Minibinder changes against the DUF6795 domain-containing protein from Microbulbifer

The target is the DUF6795 domain-containing protein from Microbulbifer, and the binder is a 74-residue minibinder.

Target sequence: MSIFDTRNAFLFSPSKIKITQNGETFKNLKVIRRWEWKDGLEEDSSYTDEHGFVEFDGIRDPGISQILPIQFFVAQQLAIVINGDEEILWENAKMSPAKNSELDGQPLILNCDINEKEKTYRIGGSDLYTRCRWKTGEKI

Starting binder: MSKRDQLPFFSGGNVLIRVAREKAKEDPDLDIEDFLLAELVEMFKEANPNIDLSEEEWKAAAREIVDRILAENQ

The predicted pose of the binder on its target:
Amino acid sequence: MSIFDTRNAFLFSPSKIKITQNGETFKNLKVIRRWEWKDGLEEDSSYTDEHGFVEFDGIRDPGISQILPIQFFVAQQLAIVINGDEEILWENAKMSPAKNSELDGQPLILNCDINEKEKTYRIGGSDLYTRCRWKTGEKI
Amino acid sequence: MSKRDQLPFFSGGNVLIRVAREKAKEDPDLDIEDFLLAELVEMFKEANPNIDLSEEEWKAAAREIVDRILAENQ
Repeated sequence: MSIFDTRNAFLFSPSKIKITQNGETFKNLKVIRRWEWKDGLEEDSSYTDEHGFVEFDGIRDPGISQILPIQFFVAQQLAIVINGDEEILWENAKMSPAKNSELDGQPLILNCDINEKEKTYRIGGSDLYTRCRWKTGEKI
Repeated sequence: MSKRDQLPFFSGGNVLIRVAREKAKEDPDLDIEDFLLAELVEMFKEANPNIDLSEEEWKAAAREIVDRILAENQ
């Protein structure tokens, strides 16, 4: 049984997100990040800069809760707000406390075109539903 | 269809229940609960490759999450 220190667990790994619309930079767009852990649903938000980027620091478990490694299940979401309406960019269940486990160890450097189709990926034991793309394909 | 009142309830379970419902279209005898349990066990095993548990231990660990998913998606 692996020793599990929840004080170093990431509920949501740090991310850098570029948002485009049909390939064009989307500035000043509100991006909402949400995560759901056994103590409830939490959120924060920020706006894309003049280059279409938003950065979120990692969310660590602030408590000292003891959990078995296989009870780690954190719902995650990234959403954008367009004309007062929310659209989903990312829905995931993080199945491991390790940093960057969402993309099997790759940093969350995401390219999200709001007109891109959502795809389902199975990565490192997690089901990810997203219109975002990342470095494996080197695509924007 | 991007209005606030039409956004799905956010939960990691939404992804899993969506997959289960699509599978049920292909197999009308599919038991959603059994599918979720089996799927979560496989997800946990894949996420924790260094943990050696019996099948029953894996199922027990996954059961709590399955129950939460089903309760949230009634």

Everything below is computed, not measured: the structures are models, and each effect comes from comparing how a structure prediction model scored the interface before and after a change.

The first variant carried two changes in the binder's helix 3, Ile65→Leu and Arg68→Lys. The interaction between the target and this variant was predicted to be unaffected, so the starting design remained the current lead. In that design Ile65 packed on the target's Phe73, while Arg68 only grazed the target's Glu36, Lys38 and Phe73. The variant's own pose was too uncertain to read new contacts from. Both changes kept the character of the side chain, nonpolar for nonpolar and positive for positive, which may be why little moved.

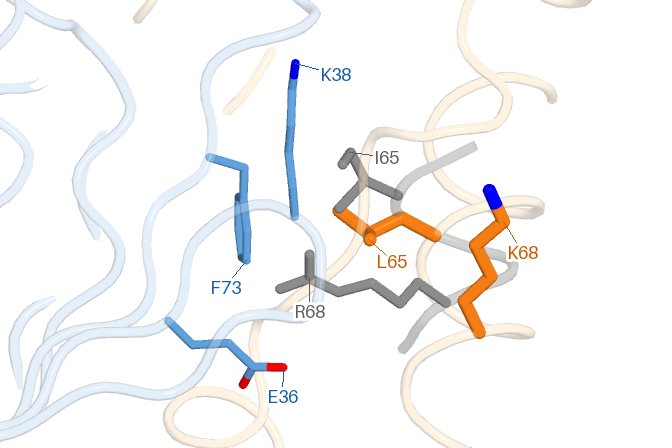
Ile65→Leu and Arg68→Lys near the target's Glu36, Lys38 and Phe73, with the old side chains in gray, the new ones in orange and the target's residues in blue. Here and below, any dashes link polar atoms that lie close in one sampled model; the discussion ignores those that don't recur across predictions.

The next variant combined Arg4→Tyr and Leu7→Ile in the binder's N-terminal loop with Arg68→Lys in helix 3. When introduced into this binder, the three changes were predicted to have no real effect on binding to the target, and the lead stayed as it was. Arg4 and Leu7 had each just brushed the target's Glu86. Tyr4 now lay against the target's Arg34 and Glu86, Ile7 against its Glu86 and Ile88, and Lys68 against its Glu36. The contacts do not explain why this extra packing brought no predicted gain.

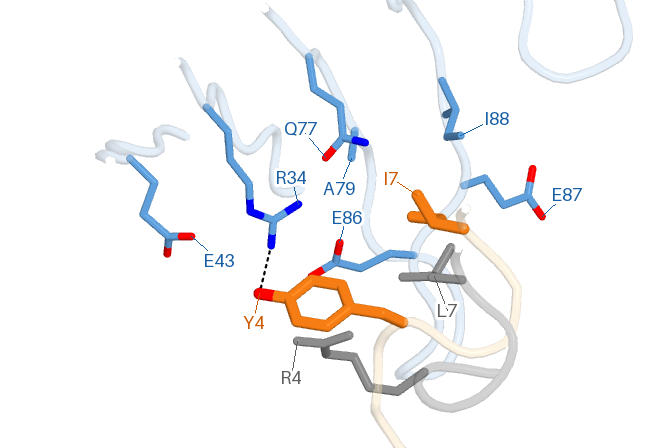
Arg4→Tyr and Leu7→Ile, with the target's Arg34, Glu86 and Ile88 among the residues drawn.

Another variant joined Leu7→Lys in the loop, Glu39→Ala in helix 2 and Ile65→Met in helix 3. After these changes, the binder was predicted to show a loss in affinity relative to the current lead, and they were dropped. In the lead, Glu39 formed a salt bridge with the target's Arg122, although it also sat near the like-charged Asp127. Ile65 packed on the target's Phe73, and Leu7 touched Glu86 only lightly. The new contacts could not be read with confidence. Alanine has no charge to offer Arg122, which may have contributed, but the three changes were not separated.

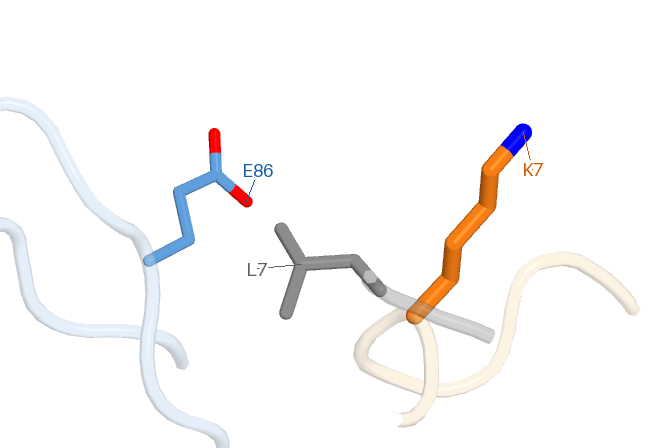
Leu7→Lys beside the target's Glu86, with the variant laid onto the earlier design's pose.

The following variant made Phe10→Val in the loop, and Phe44→Met and Glu46→Asp in helix 2. The interaction between the target and this variant was predicted to be unaffected, and the lead did not change. Phe10 had lain across the target's Arg34, Trp35, Leu41, Ala75, Gln76 and Gln77. Phe44 had packed on Ile70 and Met95, and Glu46 had paired with Arg122 and rested on Gly125. No reliable pose showed what replaced these contacts. Each new side chain did keep the nonpolar or negative character of the old one, which may have limited the effect.

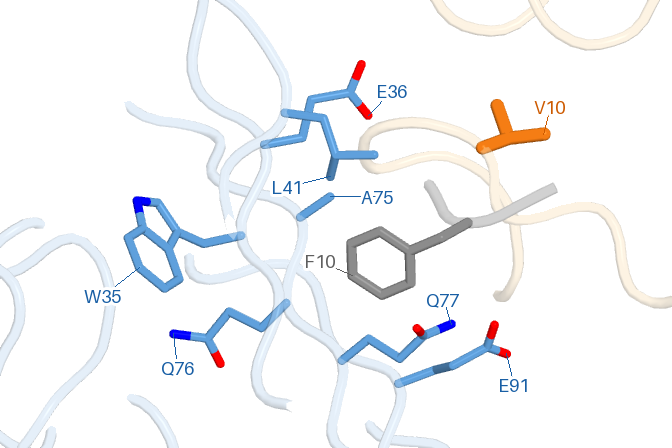
Phe10→Val near the target's Trp35, Leu41, Ala75 and Gln77, with the variant laid onto the earlier design's pose.

Phe10 was changed again in a variant with Phe10→Tyr, Glu39→Asp in helix 2 and Glu64→Asp in helix 3. When introduced into this binder, this set was also predicted to have no real effect on binding to the target, so the lead was kept. The residues replaced were the broad Phe10 contact, the salt bridge from Glu39 to the target's Arg122, and a light touch from Glu64 to the target's Gln71. The new pose was again uncertain. Tyrosine keeps an aromatic ring and aspartate keeps the negative charge, so the level result is at least consistent with the chemistry.

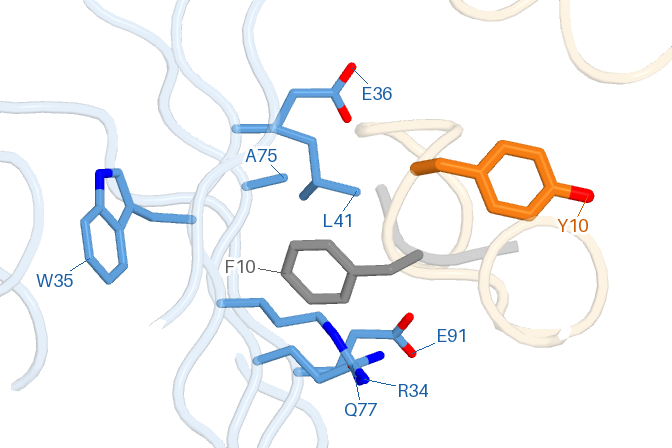
Phe10→Tyr near the target's Arg34, Trp35, Leu41, Ala75 and Gln77.

Next came Glu46→Gln in helix 2, Ile51→Gly in the loop after it and Trp58→Met in helix 3. After these changes, the binder was predicted to show parity in affinity with the current lead, which stayed in place. Glu46 lost its salt bridge with the target's Arg122, and Gln46 only skimmed Gly124 and Gly125. Ile51 had packed on the target's Pro69 and Trp58 on its Ile70, but neither replacement held a lasting contact. The binder also shifted: Val15 exchanged the target's Asp127 and Tyr129 for Asn92 and Ala93, Leu16 reached Asp127, and Met43 left Gly125. The contacts gained in the shift may have offset those lost.

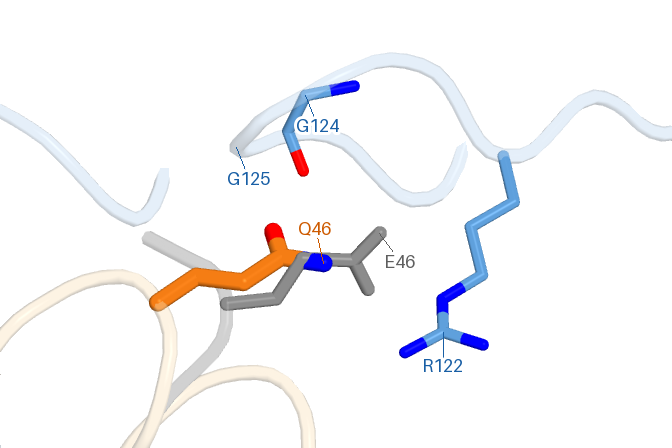
Glu46→Gln near the target's Arg122, Gly124 and Gly125.

A single change followed in the N-terminal loop, Phe9→Lys. The interaction between the target and the Phe9→Lys variant was predicted to benefit, and it became the current lead. Neither Phe9 nor Lys9 held a steady contact with the target in these models, so the contacts do not explain the gain. Since nothing else was altered, the predicted benefit does belong to this change.

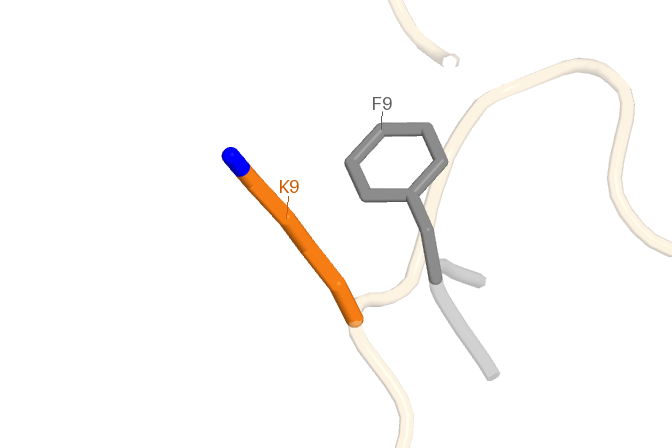
Phe9→Lys in the binder's loop, with no target residue close enough to be drawn.

On that lead, a variant combined Arg4→Trp in the loop, Val15→Glu in helix 1 and Leu53→Tyr in the loop before helix 3. When introduced into this binder, the three changes were predicted to impair binding to the target, and none was kept. Arg4 had no steady contact to lose, but Val15 packed on the target's Glu91, Asn92 and Asp127, and Leu53 on its Ile70. The variant's pose was unclear. A glutamate at position 15 would bring negative charge towards Glu91 and Asp127, and repulsion there may be part of the loss.

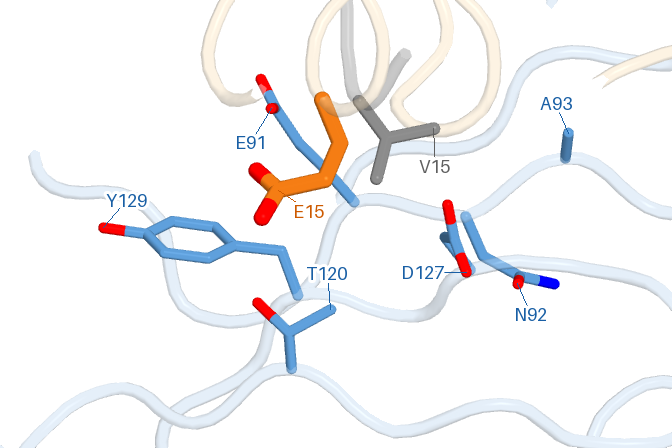
Val15→Glu near the target's Glu91, Asn92, Asp127 and Tyr129, with the variant laid onto the earlier design's pose.

Position 4 was then changed alone, Arg4→Ala. After Arg4→Ala, the binder was predicted to show parity in affinity with the current lead, which was retained. Neither the long, charged arginine nor the small alanine held a steady contact with the target. That fits a position where the side chain matters little in this pose.

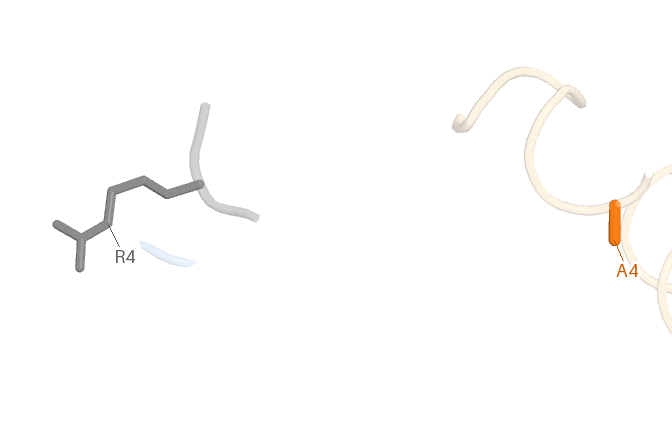
Arg4→Ala, with the old binder laid onto the new pose and no target residue close enough to be drawn.

Two changes in helix 2 came next, Glu42→Ser and Phe44→Met. The interaction between the target and this variant was predicted to benefit, and both changes were carried forward in a new lead. Glu42 had barely reached the target's Arg122, whereas Ser42 formed a hydrogen bond to it. Met44 gave up Phe44's packing on the target's Ile70 and Met95 and lay on Gln71 instead. Elsewhere Ile51 moved from the target's Pro69 to Ile70, Leu53 reached Met1, and the backbone of Ala61 hydrogen-bonded to Gln71. The new polar contact at Arg122 may have helped, but the two changes were not tested apart.

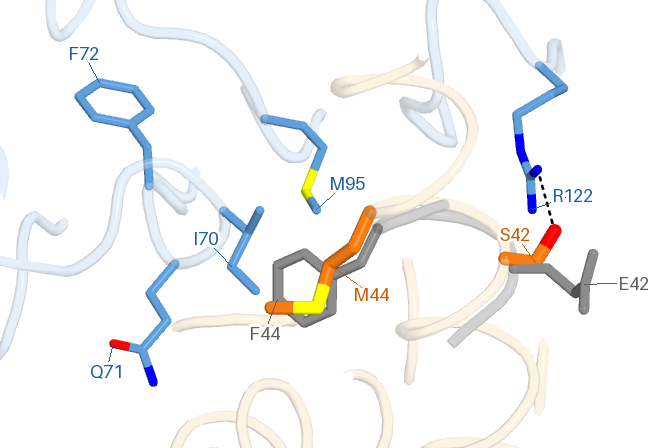
Glu42→Ser and Phe44→Met near the target's Ile70, Gln71, Met95 and Arg122.

A variant of this lead held Leu16→Ala in helix 1, Met43→Ile in helix 2 and Arg68→His in helix 3. When introduced into this binder, the set was predicted to impair binding to the target by a large margin, and the lead stood. Leu16 had only light contact with the target's Phe73 and Ala93. Met43 packed on Met95, Gly125 and Ser126, and Arg68 hydrogen-bonded to the backbone of Lys38. With no dependable new pose, neither the size of the drop nor the change behind it can be explained.

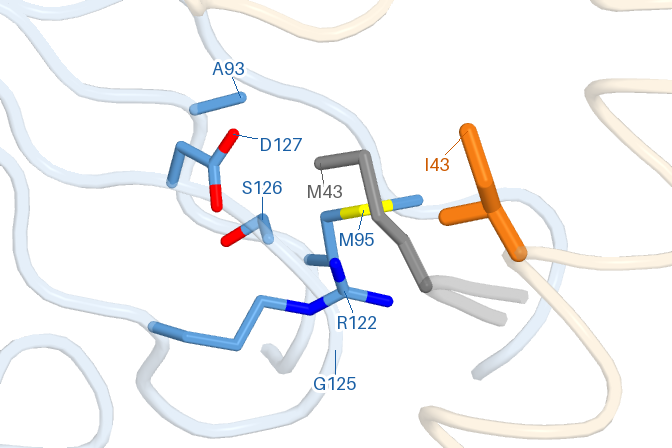
Met43→Ile near the target's Met95, Arg122, Gly125 and Ser126.

Leu16 changed again in a variant with Pro8→Phe in the N-terminal loop, Leu16→Gln in helix 1 and Asn48→Arg in the loop after helix 2. After these changes, the binder was predicted to show a large loss in affinity relative to the current lead, and they were discarded. Phe8 touched the target no more than Pro8 had. Gln16 left the target's Phe73 and Ala93 to graze Asp127. Arg48 kept its packing on Ile70 and added hydrogen bonds to the backbone of Pro69, Ile70, Phe72 and Met95, while Met44 also reached Ile70. Against this, backbone hydrogen bonds from Gly12 to Glu36 and from Ala61 to Gln71 disappeared, as did Leu53's contact with Met1. Those losses may have outweighed the new bonds.

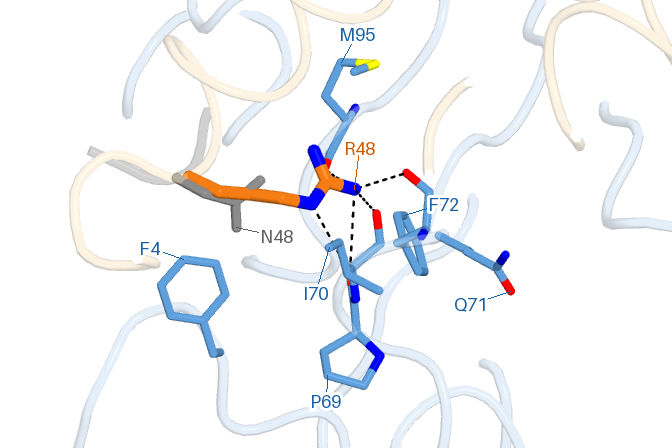
Asn48→Arg near the target's Pro69, Ile70, Phe72 and Met95.

The next variant paired Val15→Ala in helix 1 with Arg68→Lys in helix 3. The interaction between the target and this variant was predicted to suffer, so the lead was unchanged. Lys68 kept the hydrogen bond to the backbone of the target's Lys38 and added a salt bridge with its Asp39. Val15 had packed on the target's Glu91, Asn92, Asp127 and Leu128, whereas Ala15 only skimmed the first three. Alanine's smaller nonpolar surface may account for some of the loss.

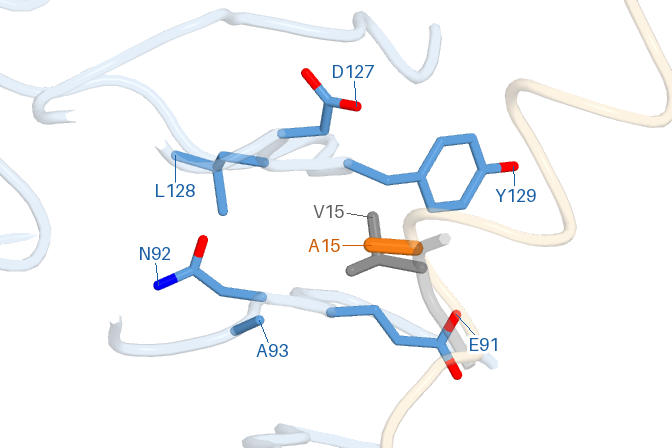
Val15→Ala, made together with Arg68→Lys, near the target's Glu91, Asn92, Asp127 and Leu128.

Val15→Ala was then made alone. When introduced into this binder, Val15→Ala was predicted to impair binding to the target, and it was not kept. Here Ala15 packed only on the target's Glu91. Phe10 also lost its contacts with Ala75 and Gln76, and Ala61 its backbone hydrogen bond to Gln71, while Met44 gained Ile70. This variant ties the predicted loss to the smaller side chain at position 15, at least on this lead.

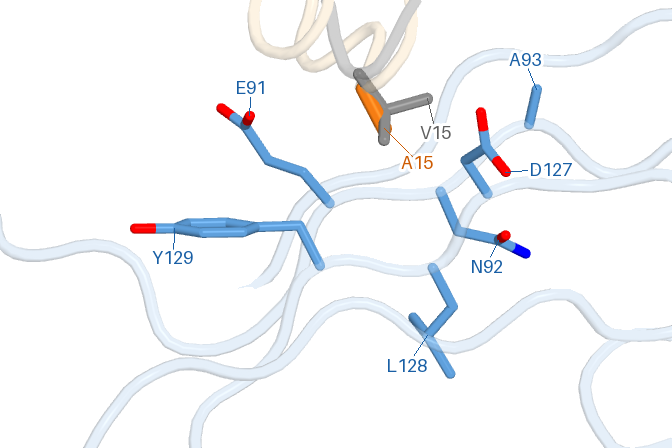
Val15→Ala made alone, near the target's Glu91, Asn92, Asp127 and Leu128.

Another variant brought together Leu16→Glu and Ala24→Leu in helix 1 and Ala47→Asn in helix 2. After these changes, the binder was predicted to show a gain in affinity over the current lead, and all three were carried forward. Glu16 packed on the target's Asp127 despite the like charge, and position 24 had no steady contact before or after. Asn47 kept Ala47's packing on Met95, added Gly125 and hydrogen-bonded to that glycine's backbone. Val15 also reached Tyr129, Val19 reached Asp127 and Met43 reached Arg122. The polar side chain of Asn47 offers a plausible reason, though the changes were not separated.

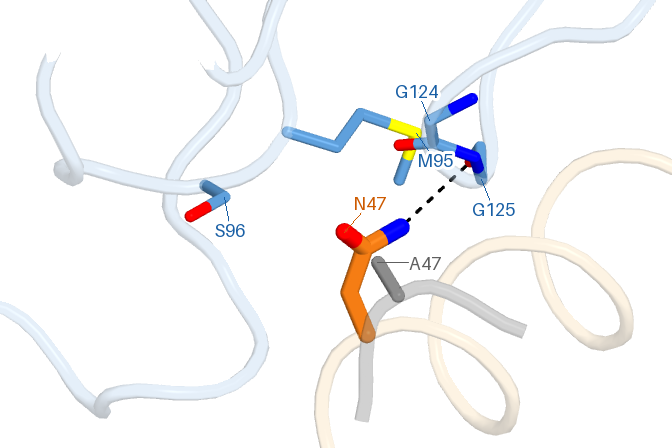
Ala47→Asn near the target's Met95, Ser96, Gly124 and Gly125.

On the new lead, a variant combined Val15→Ile in helix 1, Glu46→Asp in helix 2 and Ile65→Thr in helix 3. The interaction between the target and this variant was predicted to suffer, and the lead was kept. Ile15 held on to the target's Asp127, Leu128 and Tyr129 but lost Glu91, Asn92 and Ala93. Asp46 lost the salt bridge with Arg122 and only grazed Gly125, while Thr65 still packed on Phe73. The lost salt bridge is a doubtful explanation by itself, because Glu46→Gln had lost it too, in a variant that stayed level.

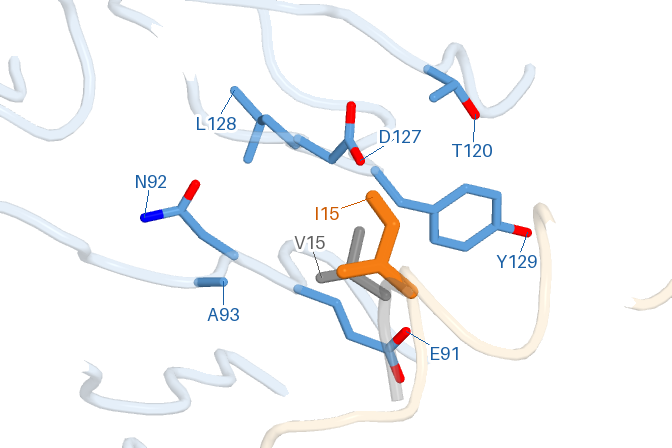
Val15→Ile near the target's Glu91, Asn92, Ala93, Asp127, Leu128 and Tyr129.

A further variant made Gly12→Ile in the loop before helix 1, and Val15→Ala and Glu16→Val within that helix. When introduced into this binder, the three changes together were predicted to improve binding to the target, and they entered the lead. Gly12 had made no steady contact, but Ile12 packed on the target's Glu36 and Ala75. Ala15 kept Glu91, Asn92 and Asp127 while losing Ala93, Leu128 and Tyr129, and Val16 only brushed Ala93 and Asp127. Asn14 gained a hydrogen bond to Glu91, and Val19 reached Thr120. The added nonpolar surface at position 12 may have helped, but no variant isolated it.

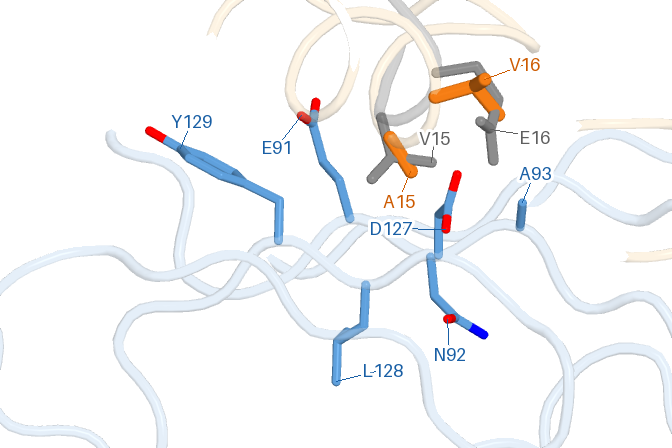
Val15→Ala and Glu16→Val near the target's Glu91, Asn92, Ala93, Asp127, Leu128 and Tyr129.

That was the last variant, and it is the overall best, predicted to bind far better than the starting design. It carries Phe9→Lys, Gly12→Ile, Val15→Ala, Leu16→Val, Ala24→Leu, Glu42→Ser, Phe44→Met and Ala47→Asn.

Final binder: MSKRDQLPKFSIGNAVIRVAREKLKEDPDLDIEDFLLAELVSMMKENNPNIDLSEEEWKAAAREIVDRILAENQ

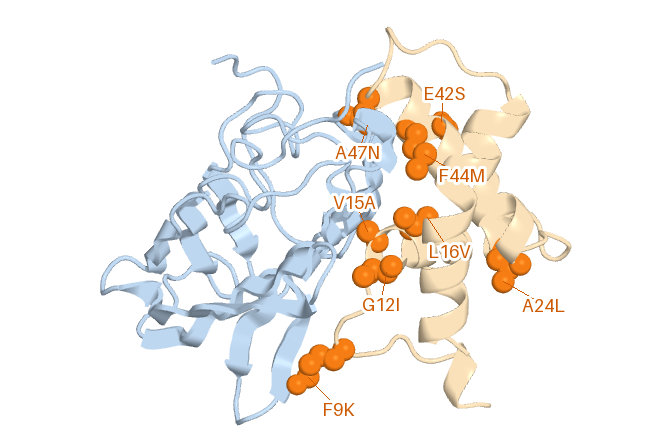
The whole final complex, with the target in pale blue, the binder in pale orange and the side chains that differ from the start as orange spheres.

For this target, the predictions favor a binder that matches three kinds of surface. The first is the patch around the target's Trp35, Leu41 and Ala75, covered by Phe10 and Ile12. It suits nonpolar side chains, although valine and tyrosine at position 10 held level in mixed variants, so phenylalanine is not shown to be essential. Close by, Lys9 forms a salt bridge with the target's Glu86 in the final model, and lysine there was favored when tested alone.

The second is charged and polar. Arg18 pairs with the target's Glu91, while Glu39 and Glu46 pair with its Arg122, where Ser42 also hydrogen-bonds. A negative charge at position 39 looks worth keeping: aspartate held level, while alanine came with a loss, both in mixed variants. Asn47 suits the backbone at the target's Gly125. At position 68, lysine seems an acceptable stand-in for arginine, which pairs with the target's Glu36 in the final model.

The third is the nonpolar surface of the target's Ile70, Phe73 and Met95, met by Leu40, Met43, Ile51, Trp58, Ala61 and Ile65. Single losses here may be tolerated, since the variant without Ile51 and Trp58 stayed level.

Positions 15 and 16 call for the most care. Alanine at 15 was unfavorable alone but part of a favorable set later, so its effect seems to depend on its neighbors. At 16, alanine and glutamine came with large losses, and glutamate and valine with gains, always in company, so no simple rule follows. It seems wise to avoid adding negative charge near the target's Glu91 and Asp127 without a compensating contact, and to avoid counting new hydrogen bonds as gains by themselves, as Asn48→Arg showed.